Side-Chain Choices in a Nanobody Facing a Bap-Family Prefix-Like Domain

The target's only histidine lies in a loop near the start of its chain, and it gives this site its character: an aromatic, polar ring beside a surface otherwise rich in aliphatic side chains. The protein is a BapA/Bap/LapF family prefix-like domain-containing protein from Acinetobacter ursingii. Bap-family proteins are best known as surface adhesins involved in biofilms. The binder is a nanobody, a single antibody domain. All structures and outcomes described here are computed, not measured, so whether any of these designs really binds is unknown.

Target sequence: MPEIQIIAKASHAILSTTTAATTKLTEASVVLVKVPSTDVKSVLRDGTNAVVELKNGEKIIIQDFFSTQTATNNSLVFEDTPNKLMWAQFVDAQGNAINPVIYEPLNTVDPL

Starting nanobody sequence: EVQLVESGGGLVQAGGSLRLSCVASGIDISSIGLAWYRQPPGNERDWVATIISALLMYADSVKGRFTVSRDNAKNTLYLQMNSLEPEDTATYYCWDDKNKIWGQGTLVTVSS

Backbone model:
Amino acid sequence: MPEIQIIAKASHAILSTTTAATTKLTEASVVLVKVPSTDVKSVLRDGTNAVVELKNGEKIIIQDFFSTQTATNNSLVFEDTPNKLMWAQFVDAQGNAINPVIYEPLNTVDPL
Amino acid sequence: EVQLVESGGGLVQAGGSLRLSCVASGIDISSIGLAWYRQPPGNERDWVATIISALLMYADSVKGRFTVSRDNAKNTLYLQMNSLEPEDTATYYCWDDKNKIWGQGTLVTVSS
Repeated sequence: MPEIQIIAKASHAILSTTTAATTKLTEASVVLVKVPSTDVKSVLRDGTNAVVELKNGEKIIIQDFFSTQTATNNSLVFEDTPNKLMWAQFVDAQGNAINPVIYEPLNTVDPL
Repeated sequence: EVQLVESGGGLVQAGGSLRLSCVASGIDISSIGLAWYRQPPGNERDWVATIISALLMYADSVKGRFTVSRDNAKNTLYLQMNSLEPEDTATYYCWDDKNKIWGQGTLVTVSS
């Protein structure tokens, strides 16, 4: 299981560092999953949960990630290299759901 | 034993620039979350910036003026401070969130 860091958006503190398969969010967070986005098979929605399925068959469940059918105040980020983060997009600029999710490079000078 | 040692503080005119360094020993900075905090005279410590992997976060008061970075080969965290204002006067500390360790601090005084 890859390492996952949960960073609070309001305080900017690291709330959790874990290798557990399931993590529950308690506030608006950046979820940093230390695995390349190219190792991700899918990111699926299960109720309020985000389900990250890896190509090796492992699953990461992030509970309370979504607040509505398509809305979230949380960010899901993968680490392609220590210097390159990939931000999973669940909605387009018009607010329409994107399925499958797309990945955009995260700008290191434009924090979430 | 993990140690963090800040340097680079001093007296600088308003509008000027200064680069702070935080040299770590006893831990590899590439694997941890690091932050800069500052304590203005007679006040509490305030969060300034955080770096986790390639994720960079800044306090609103320093956005666009301060840049956090690291040199993994030198095991050193940097804070580049531009367009300094008298309100930036403080003792600056680096923080290792994993081990909960502060450095000793380096004083920055910005004169008008």

Numbering is sequential along each chain and follows no antibody scheme. In the starting model, the binder's second loop, CDR2, does most of the work. Its I52 packs against target residues I7 and I14, M57 against I7, H12 and P111, and L56 against T108. S53 hydrogen-bonds to E79 and to the backbone of P82, while A54 pairs with P82 through backbone atoms and rests on N83 and L85. Outside CDR2, framework residue W47 covers H12, and D97 in CDR3 touches I14. This starting design is the first incumbent.

The first candidate carries L55I, in CDR2. It ranks worse, and the incumbent stays. L55 makes only marginal contact with the target's I7, V30, L85 and L106, and the model gives no reliable placement for I55. The contacts therefore do not explain why one aliphatic side chain should be less suitable than the other.

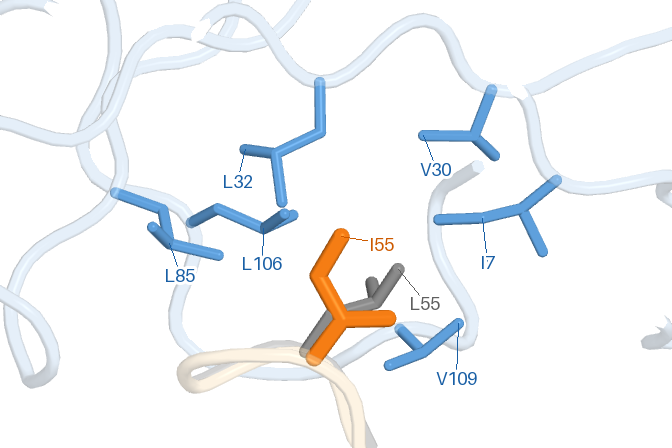
L55I in close-up, with the old side chain gray, the new one orange and target residues, including I7, L85 and L106, blue. These views use one predicted model apiece and draw its polar contacts as dashes; a bond that most other predictions lack is treated as absent in the text.

The next candidate, A54L, enlarges a small CDR2 residue that sits against the target's N83 and L85. This mutation is predicted to be deleterious, and it is not kept. No dependable pose is available for L54. A plausible inference is that the bulkier side chain does not fit where alanine does.

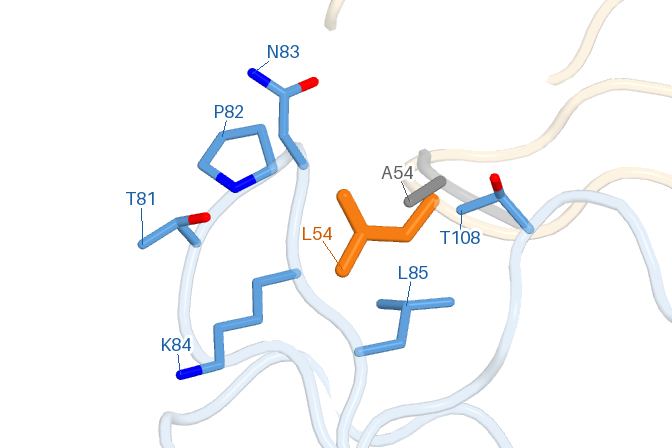
A54L laid onto the earlier design's pose, with target residues P82, N83, L85 and T108 among those drawn.

Three CDR2 mutations come together in the following candidate: I52V, M57Y and Y58F. The set ranks far better and becomes the incumbent. V52 keeps the contacts with I7 and I14 and adds Q5. Y57 retains H12 and P111, gives up I7, and gains D110 as well as a side-chain hydrogen bond to the backbone of P111. Where Y58 had no steady partner, F58 packs on V109 and its backbone hydrogen-bonds to D110. A54 also reaches T108, although the hydrogen bonds from S53 and A54 to P82 disappear. The new aromatic contacts probably help, but the gain cannot be divided among the three mutations.

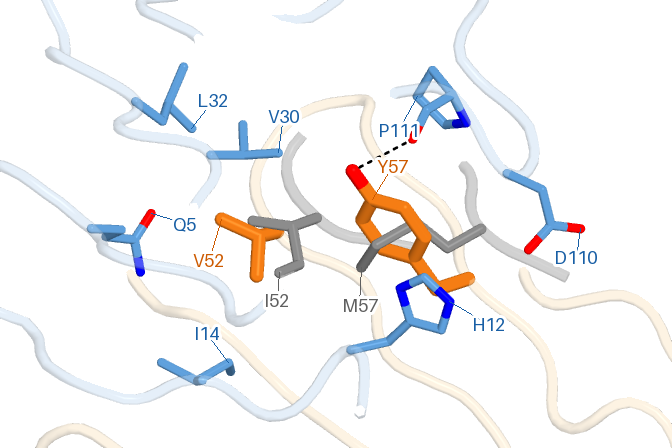
M57Y and I52V in close-up, with target residues Q5, H12, I14, D110 and P111 among those drawn.

A54V is now tried with K98L, a change in CDR3. The pair ranks worse than the incumbent and is dropped. V54 still packs on L85 and T108, exchanging N83 for P82. The clearer loss is at position 98, where lysine forms a salt bridge with the target's E3 and leucine cannot. That lost charge pairing may matter, but the two mutations are not separated.

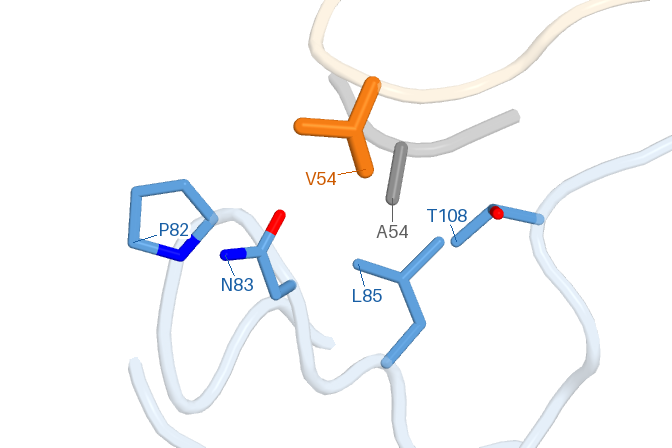
A54V in close-up, with target residues P82, N83, L85 and T108.

Y57L tests the incumbent's tyrosine on its own. The result is far worse, so Y57 remains. The tyrosine had packed on H12, D110 and P111 and hydrogen-bonded to the backbone of P111; L57 keeps only the packing on D110. Leucine has neither an aromatic ring nor a hydroxyl, which likely accounts for much of the predicted loss.

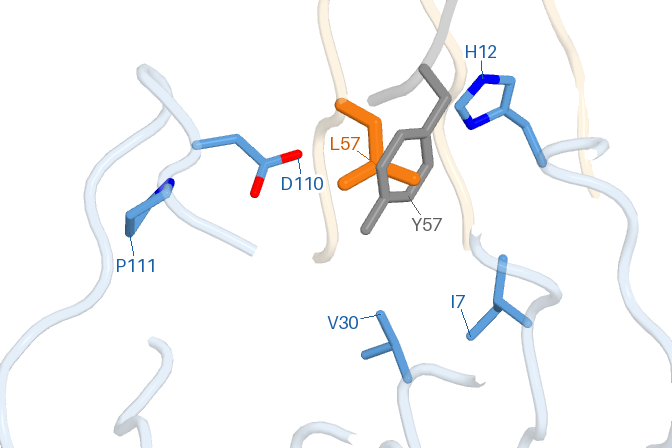
Y57L in close-up, with target residues I7, H12, V30, D110 and P111.

S53M, Y57E and K98H enter as a group. Together they are predicted to be strongly deleterious, and none is carried forward. In the incumbent, S53 hydrogen-bonds to E79, Y57 covers H12 and P111, and K98 pairs with E3. The model offers no trustworthy arrangement for the replacements. Placing a negative glutamate near D110 is one likely problem, though the blame cannot be assigned to any single mutation.

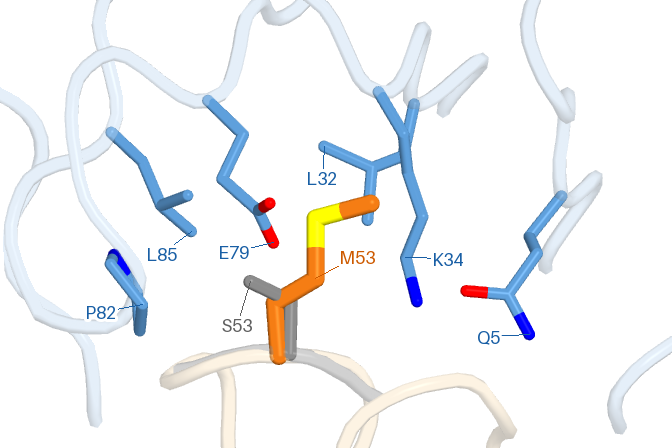
S53M laid onto the earlier design's pose, with target residues L32, E79, P82 and L85 among those drawn.

S30G removes a small polar side chain from CDR1. It is predicted to be neutral, and the incumbent is retained. Both S30 and G30 lie at the margin of the interface, making only slight contact with K34 of the target, so there is little for the mutation to disturb.

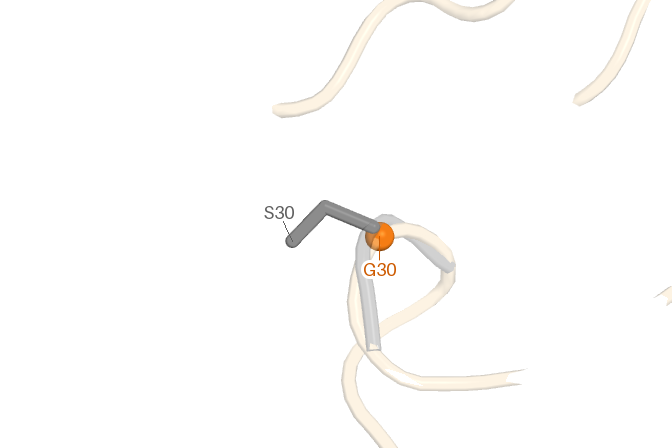
S30G in close-up, where no target residue is near enough to be drawn.

D97E lengthens an acidic side chain in CDR3 while keeping its charge. This candidate ranks better and replaces the incumbent. D97 packs on I14 alone; E97 maintains that contact, adds S16 and hydrogen-bonds to T17. The extra length probably lets the acid reach a polar partner that aspartate does not.

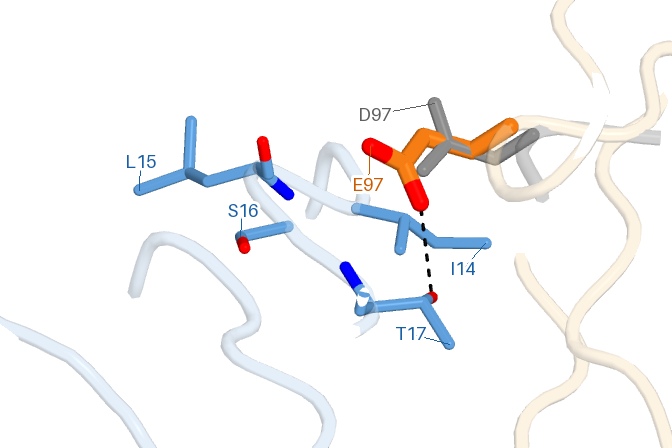
D97E in close-up, with target residues I14, L15, S16 and T17.

L55I returns, now in a binder that has V52, Y57, F58 and E97. In this setting it is predicted to be beneficial, and I55 is adopted. L55 packs on the target's L85 and P111, and I55 keeps both while adding L106. The extra hydrophobic contact is consistent with the gain. The same mutation fared worse in the starting design, so its value appears to depend on the surrounding residues.

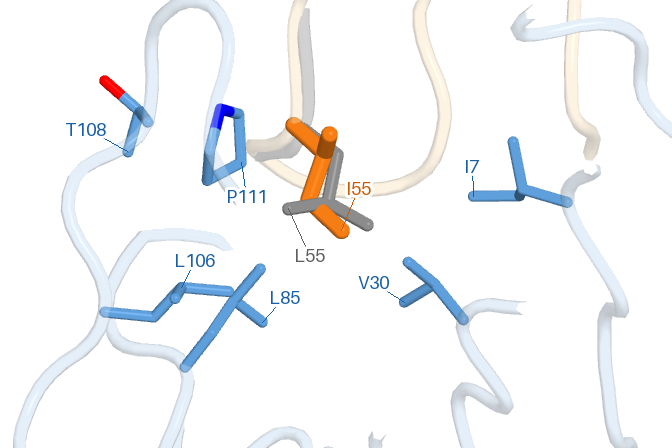
L55I in close-up, with target residues I7, V30, L85, L106, T108 and P111.

Now I55M, L56D and Y57R alter three neighbors in CDR2 at once. The candidate ranks far worse and is rejected. The incumbent's I55 sits among L85, L106 and P111, L56 packs on V109 while its backbone pairs with T108 and D110, and Y57 spans I7 to P111. None of the new side chains has a credible placement. Introducing charge into a largely hydrophobic stretch may be costly, but the individual contributions remain unknown.

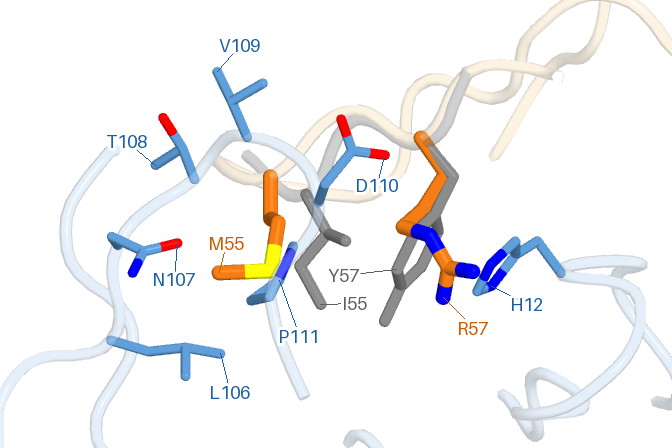
Y57R and I55M laid onto the earlier design's pose, with target residues H12, L106, D110 and P111 among those drawn.

Y57F changes very little: the ring stays and only the hydroxyl goes. Even so, the predicted outcome is far worse, and Y57 is kept. F57 packs on the same I7, H12, D110 and P111 as the tyrosine does, but the hydrogen bond to the backbone of P111 is gone. This comparison points to the hydroxyl as important in its own right, beyond the packing of the ring.

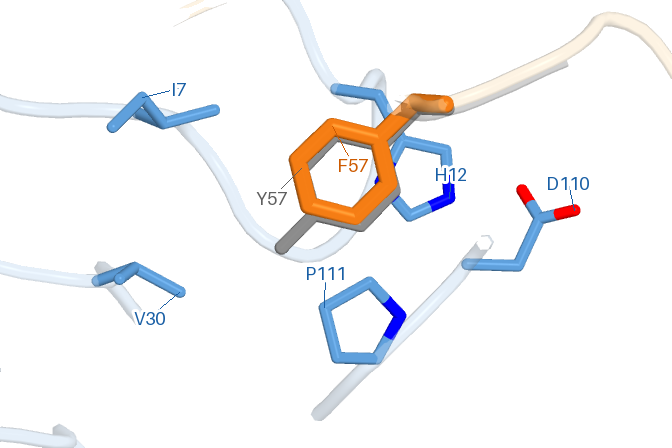
Y57F in close-up, with target residues I7, H12, V30, D110 and P111.

With L56I, the shape of an aliphatic CDR2 side chain changes but its hydrophobic character does not. The candidate ranks level with the incumbent, which is left unaltered. I56 loses the packing on V109 yet preserves the backbone hydrogen bonds with T108 and D110. Those bonds, which do not rely on the side chain, may explain the tolerance.

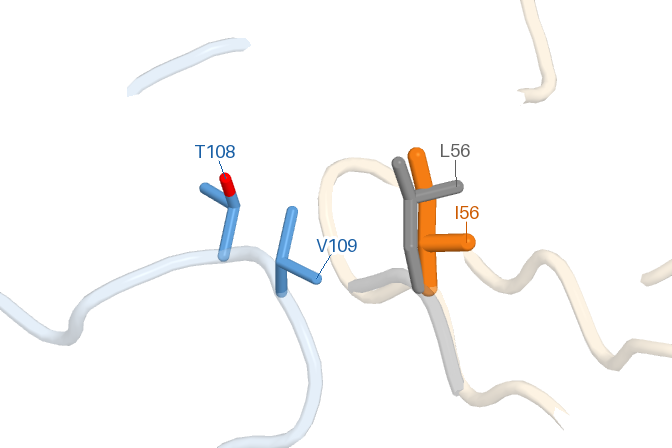
L56I in close-up, with target residues T108 and V109.

S53L and F58I are combined next. The outcome is far worse, and both are discarded. L53 packs on L32, K34, E79 and L85, but the serine's hydrogen bond to E79 is lost. I58 keeps its backbone hydrogen bond to D110 without the phenylalanine's packing on V109. Even a new salt bridge between binder K63 and target D110 does not rescue the prediction. The lost polar and aromatic contacts may both contribute; their shares cannot be told apart.

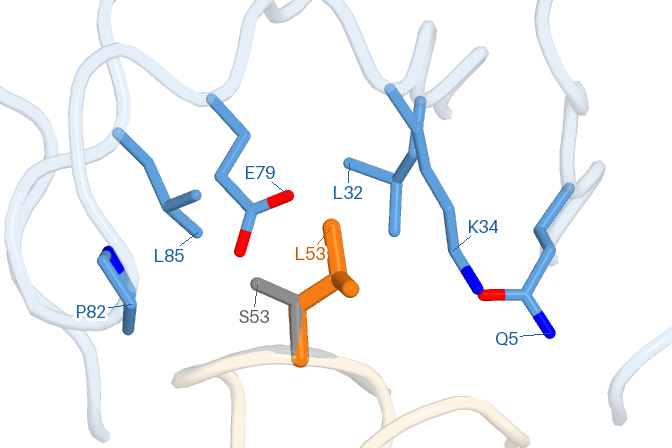
S53L in close-up, with target residues L32, K34, E79 and L85 among those drawn.

L56I reappears alongside I32H, a CDR1 mutation. The pair ranks better, so H32 and I56 join the incumbent. I56 again keeps the backbone pairing with T108 and D110 and forgoes V109. Because L56I alone was neutral in this same background, I32H is the likelier source of the gain, although a joint effect is possible. Both I32 and H32 only graze Q5, so the contacts do not show why histidine should be preferred.

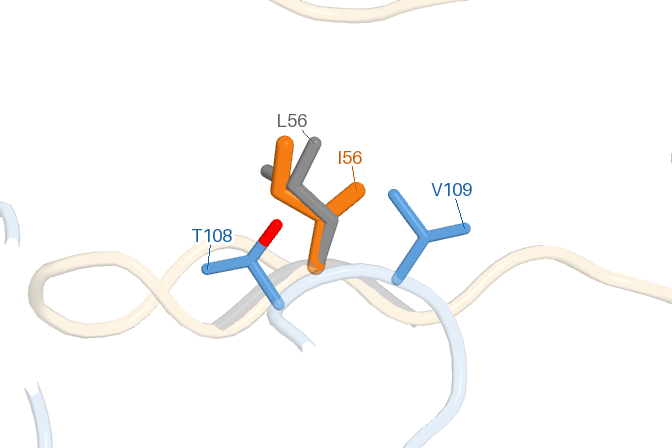
L56I in close-up, with target residues T108 and V109.

L34I, T50I and F58R span CDR1 and CDR2. This set is predicted to be strongly deleterious and is not carried forward. L34 merely brushes I14, but T50 packs there and hydrogen-bonds to the backbone of H12, while F58 packs on V109. No reliable pose exists for the replacements. Isoleucine at 50 cannot supply the threonine's side-chain hydrogen bond, a probable but unisolated part of the loss.

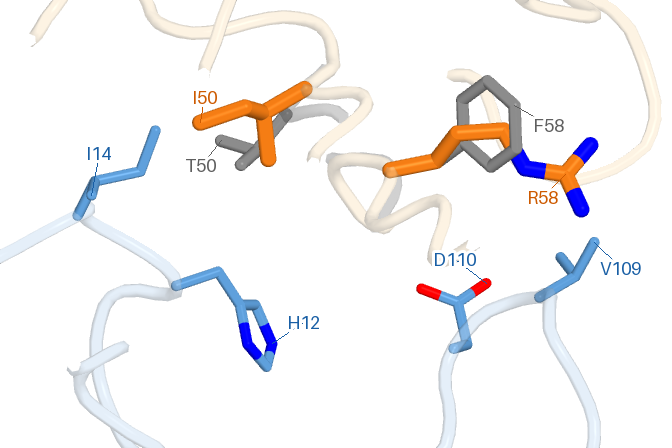
F58R and T50I laid onto the earlier design's pose, with target residues H12, I14, V109 and D110.

I56L, Y57M and F58Y alter three consecutive positions. The candidate ranks far worse, and the incumbent stands. M57 still packs on I7 and H12 but loses D110, P111 and the hydrogen bond to the latter's backbone. L56 loses its backbone pairing, Y58 finds no steady partner, and I55 lets go of L106 and P111. The loss of the tyrosine's hydroxyl is a likely contributor, but the mutations are not separated.

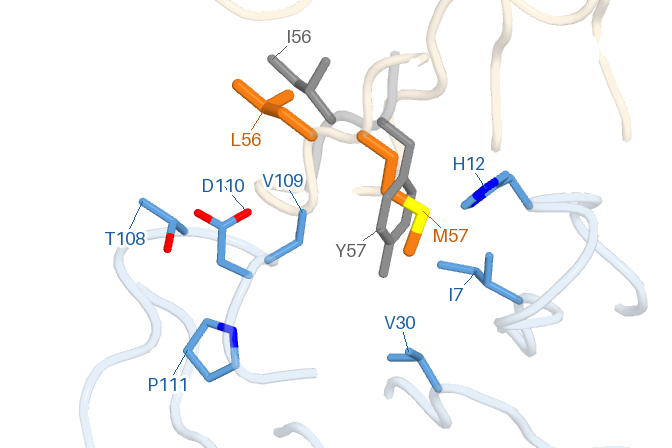
Y57M and I56L in close-up, with target residues I7, H12, V109, D110 and P111 among those drawn.

Y57E now appears as a single mutation. It ranks far worse, and Y57 stays. The tyrosine's contacts with I7, H12, D110 and P111 have no dependable counterpart in the model of E57. Glutamate lacks the ring and brings a negative charge close to D110, so repulsion is a reasonable inference.

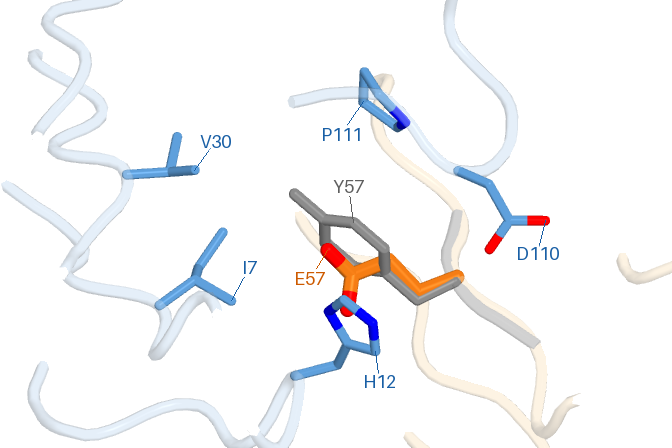
Y57E laid onto the earlier design's pose, with target residues I7, H12, V30, D110 and P111.

S53Y puts a large aromatic residue in place of a small polar one in CDR2. The prediction is again far worse, and S53 is retained. Y53 hydrogen-bonds to E3 rather than E79 and packs on Q5, L32 and K34. Meanwhile, the backbone hydrogen bond from S31 to K34 and the contact between I55 and L106 are lost. The added bulk probably disturbs neighboring contacts more than its own packing repays.

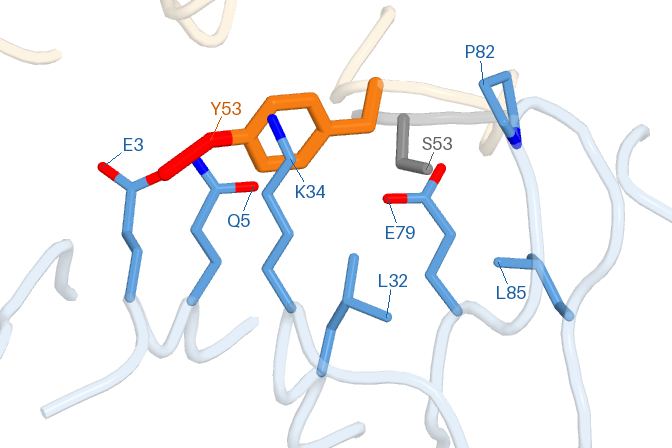
S53Y in close-up, with target residues E3, Q5, K34, E79 and L85 among those drawn.

H32Y revisits the CDR1 histidine. It ranks worse, and H32 remains in the incumbent. The slight contact shifts from Q5 to K34, and A54 regains a backbone hydrogen bond with P82. Nothing in these contacts accounts for the poorer rank.

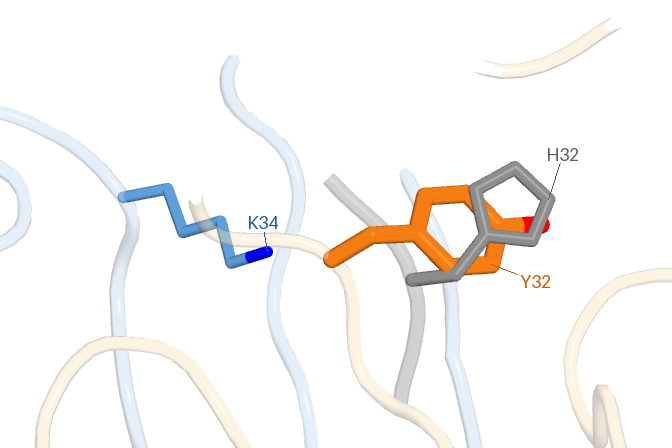
H32Y in close-up, with target residue K34.

The overall best is therefore the incumbent with H32, V52, I55, I56, Y57, F58 and E97, which is predicted to rank far better than the starting design.

Final nanobody sequence: EVQLVESGGGLVQAGGSLRLSCVASGIDISSHGLAWYRQPPGNERDWVATIVSAIIYFADSVKGRFTVSRDNAKNTLYLQMNSLEPEDTATYYCWDEKNKIWGQGTLVTVSS

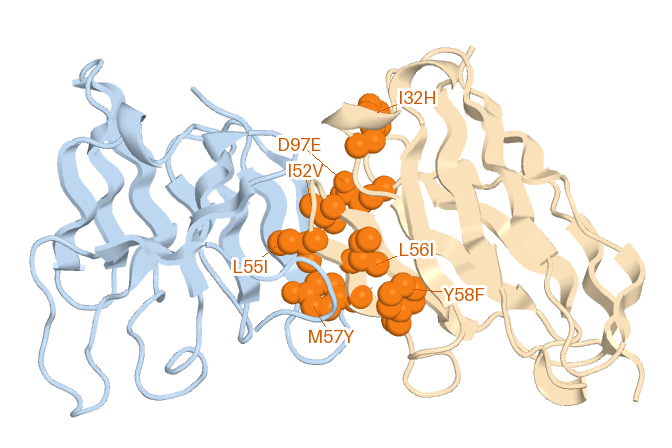
The whole final complex, with the target pale blue, the binder pale orange and the side chains that differ from the start shown as orange spheres.

For this target, the predictions favor a binder whose CDR2 carries the interface. Position 57 gives the clearest lesson: it wants tyrosine, whose ring packs near H12 and P111 and whose hydroxyl supports a hydrogen bond to the P111 backbone. Phenylalanine, leucine and glutamate each fare far worse there alone. Position 53 favors small, polar serine facing E79; tyrosine is strongly disfavored, and larger hydrophobic residues appear only in failing combinations. Position 54 favors alanine, since leucine ranks worse in the starting design and valine was tested only beside another mutation.

At position 55, isoleucine suits the improved loop among L85, L106 and P111, but not the starting one. Position 56 accepts leucine or isoleucine while its backbone pairs with T108 and D110. Phenylalanine at 58, threonine at 50 and valine at 52 fit the modelled contacts, though none has been isolated as a cause of gain or loss. In CDR3, glutamate is preferred to aspartate at 97, and lysine at 98 is worth keeping opposite E3, with the caution that its replacements were tested only in groups. Histidine at 32 is favored over tyrosine for reasons the contacts do not reveal. What to avoid, on these predictions, is acid at 57, bulk at 53 or 54, and any exchange that preserves packing but gives up the tyrosine's hydrogen bond.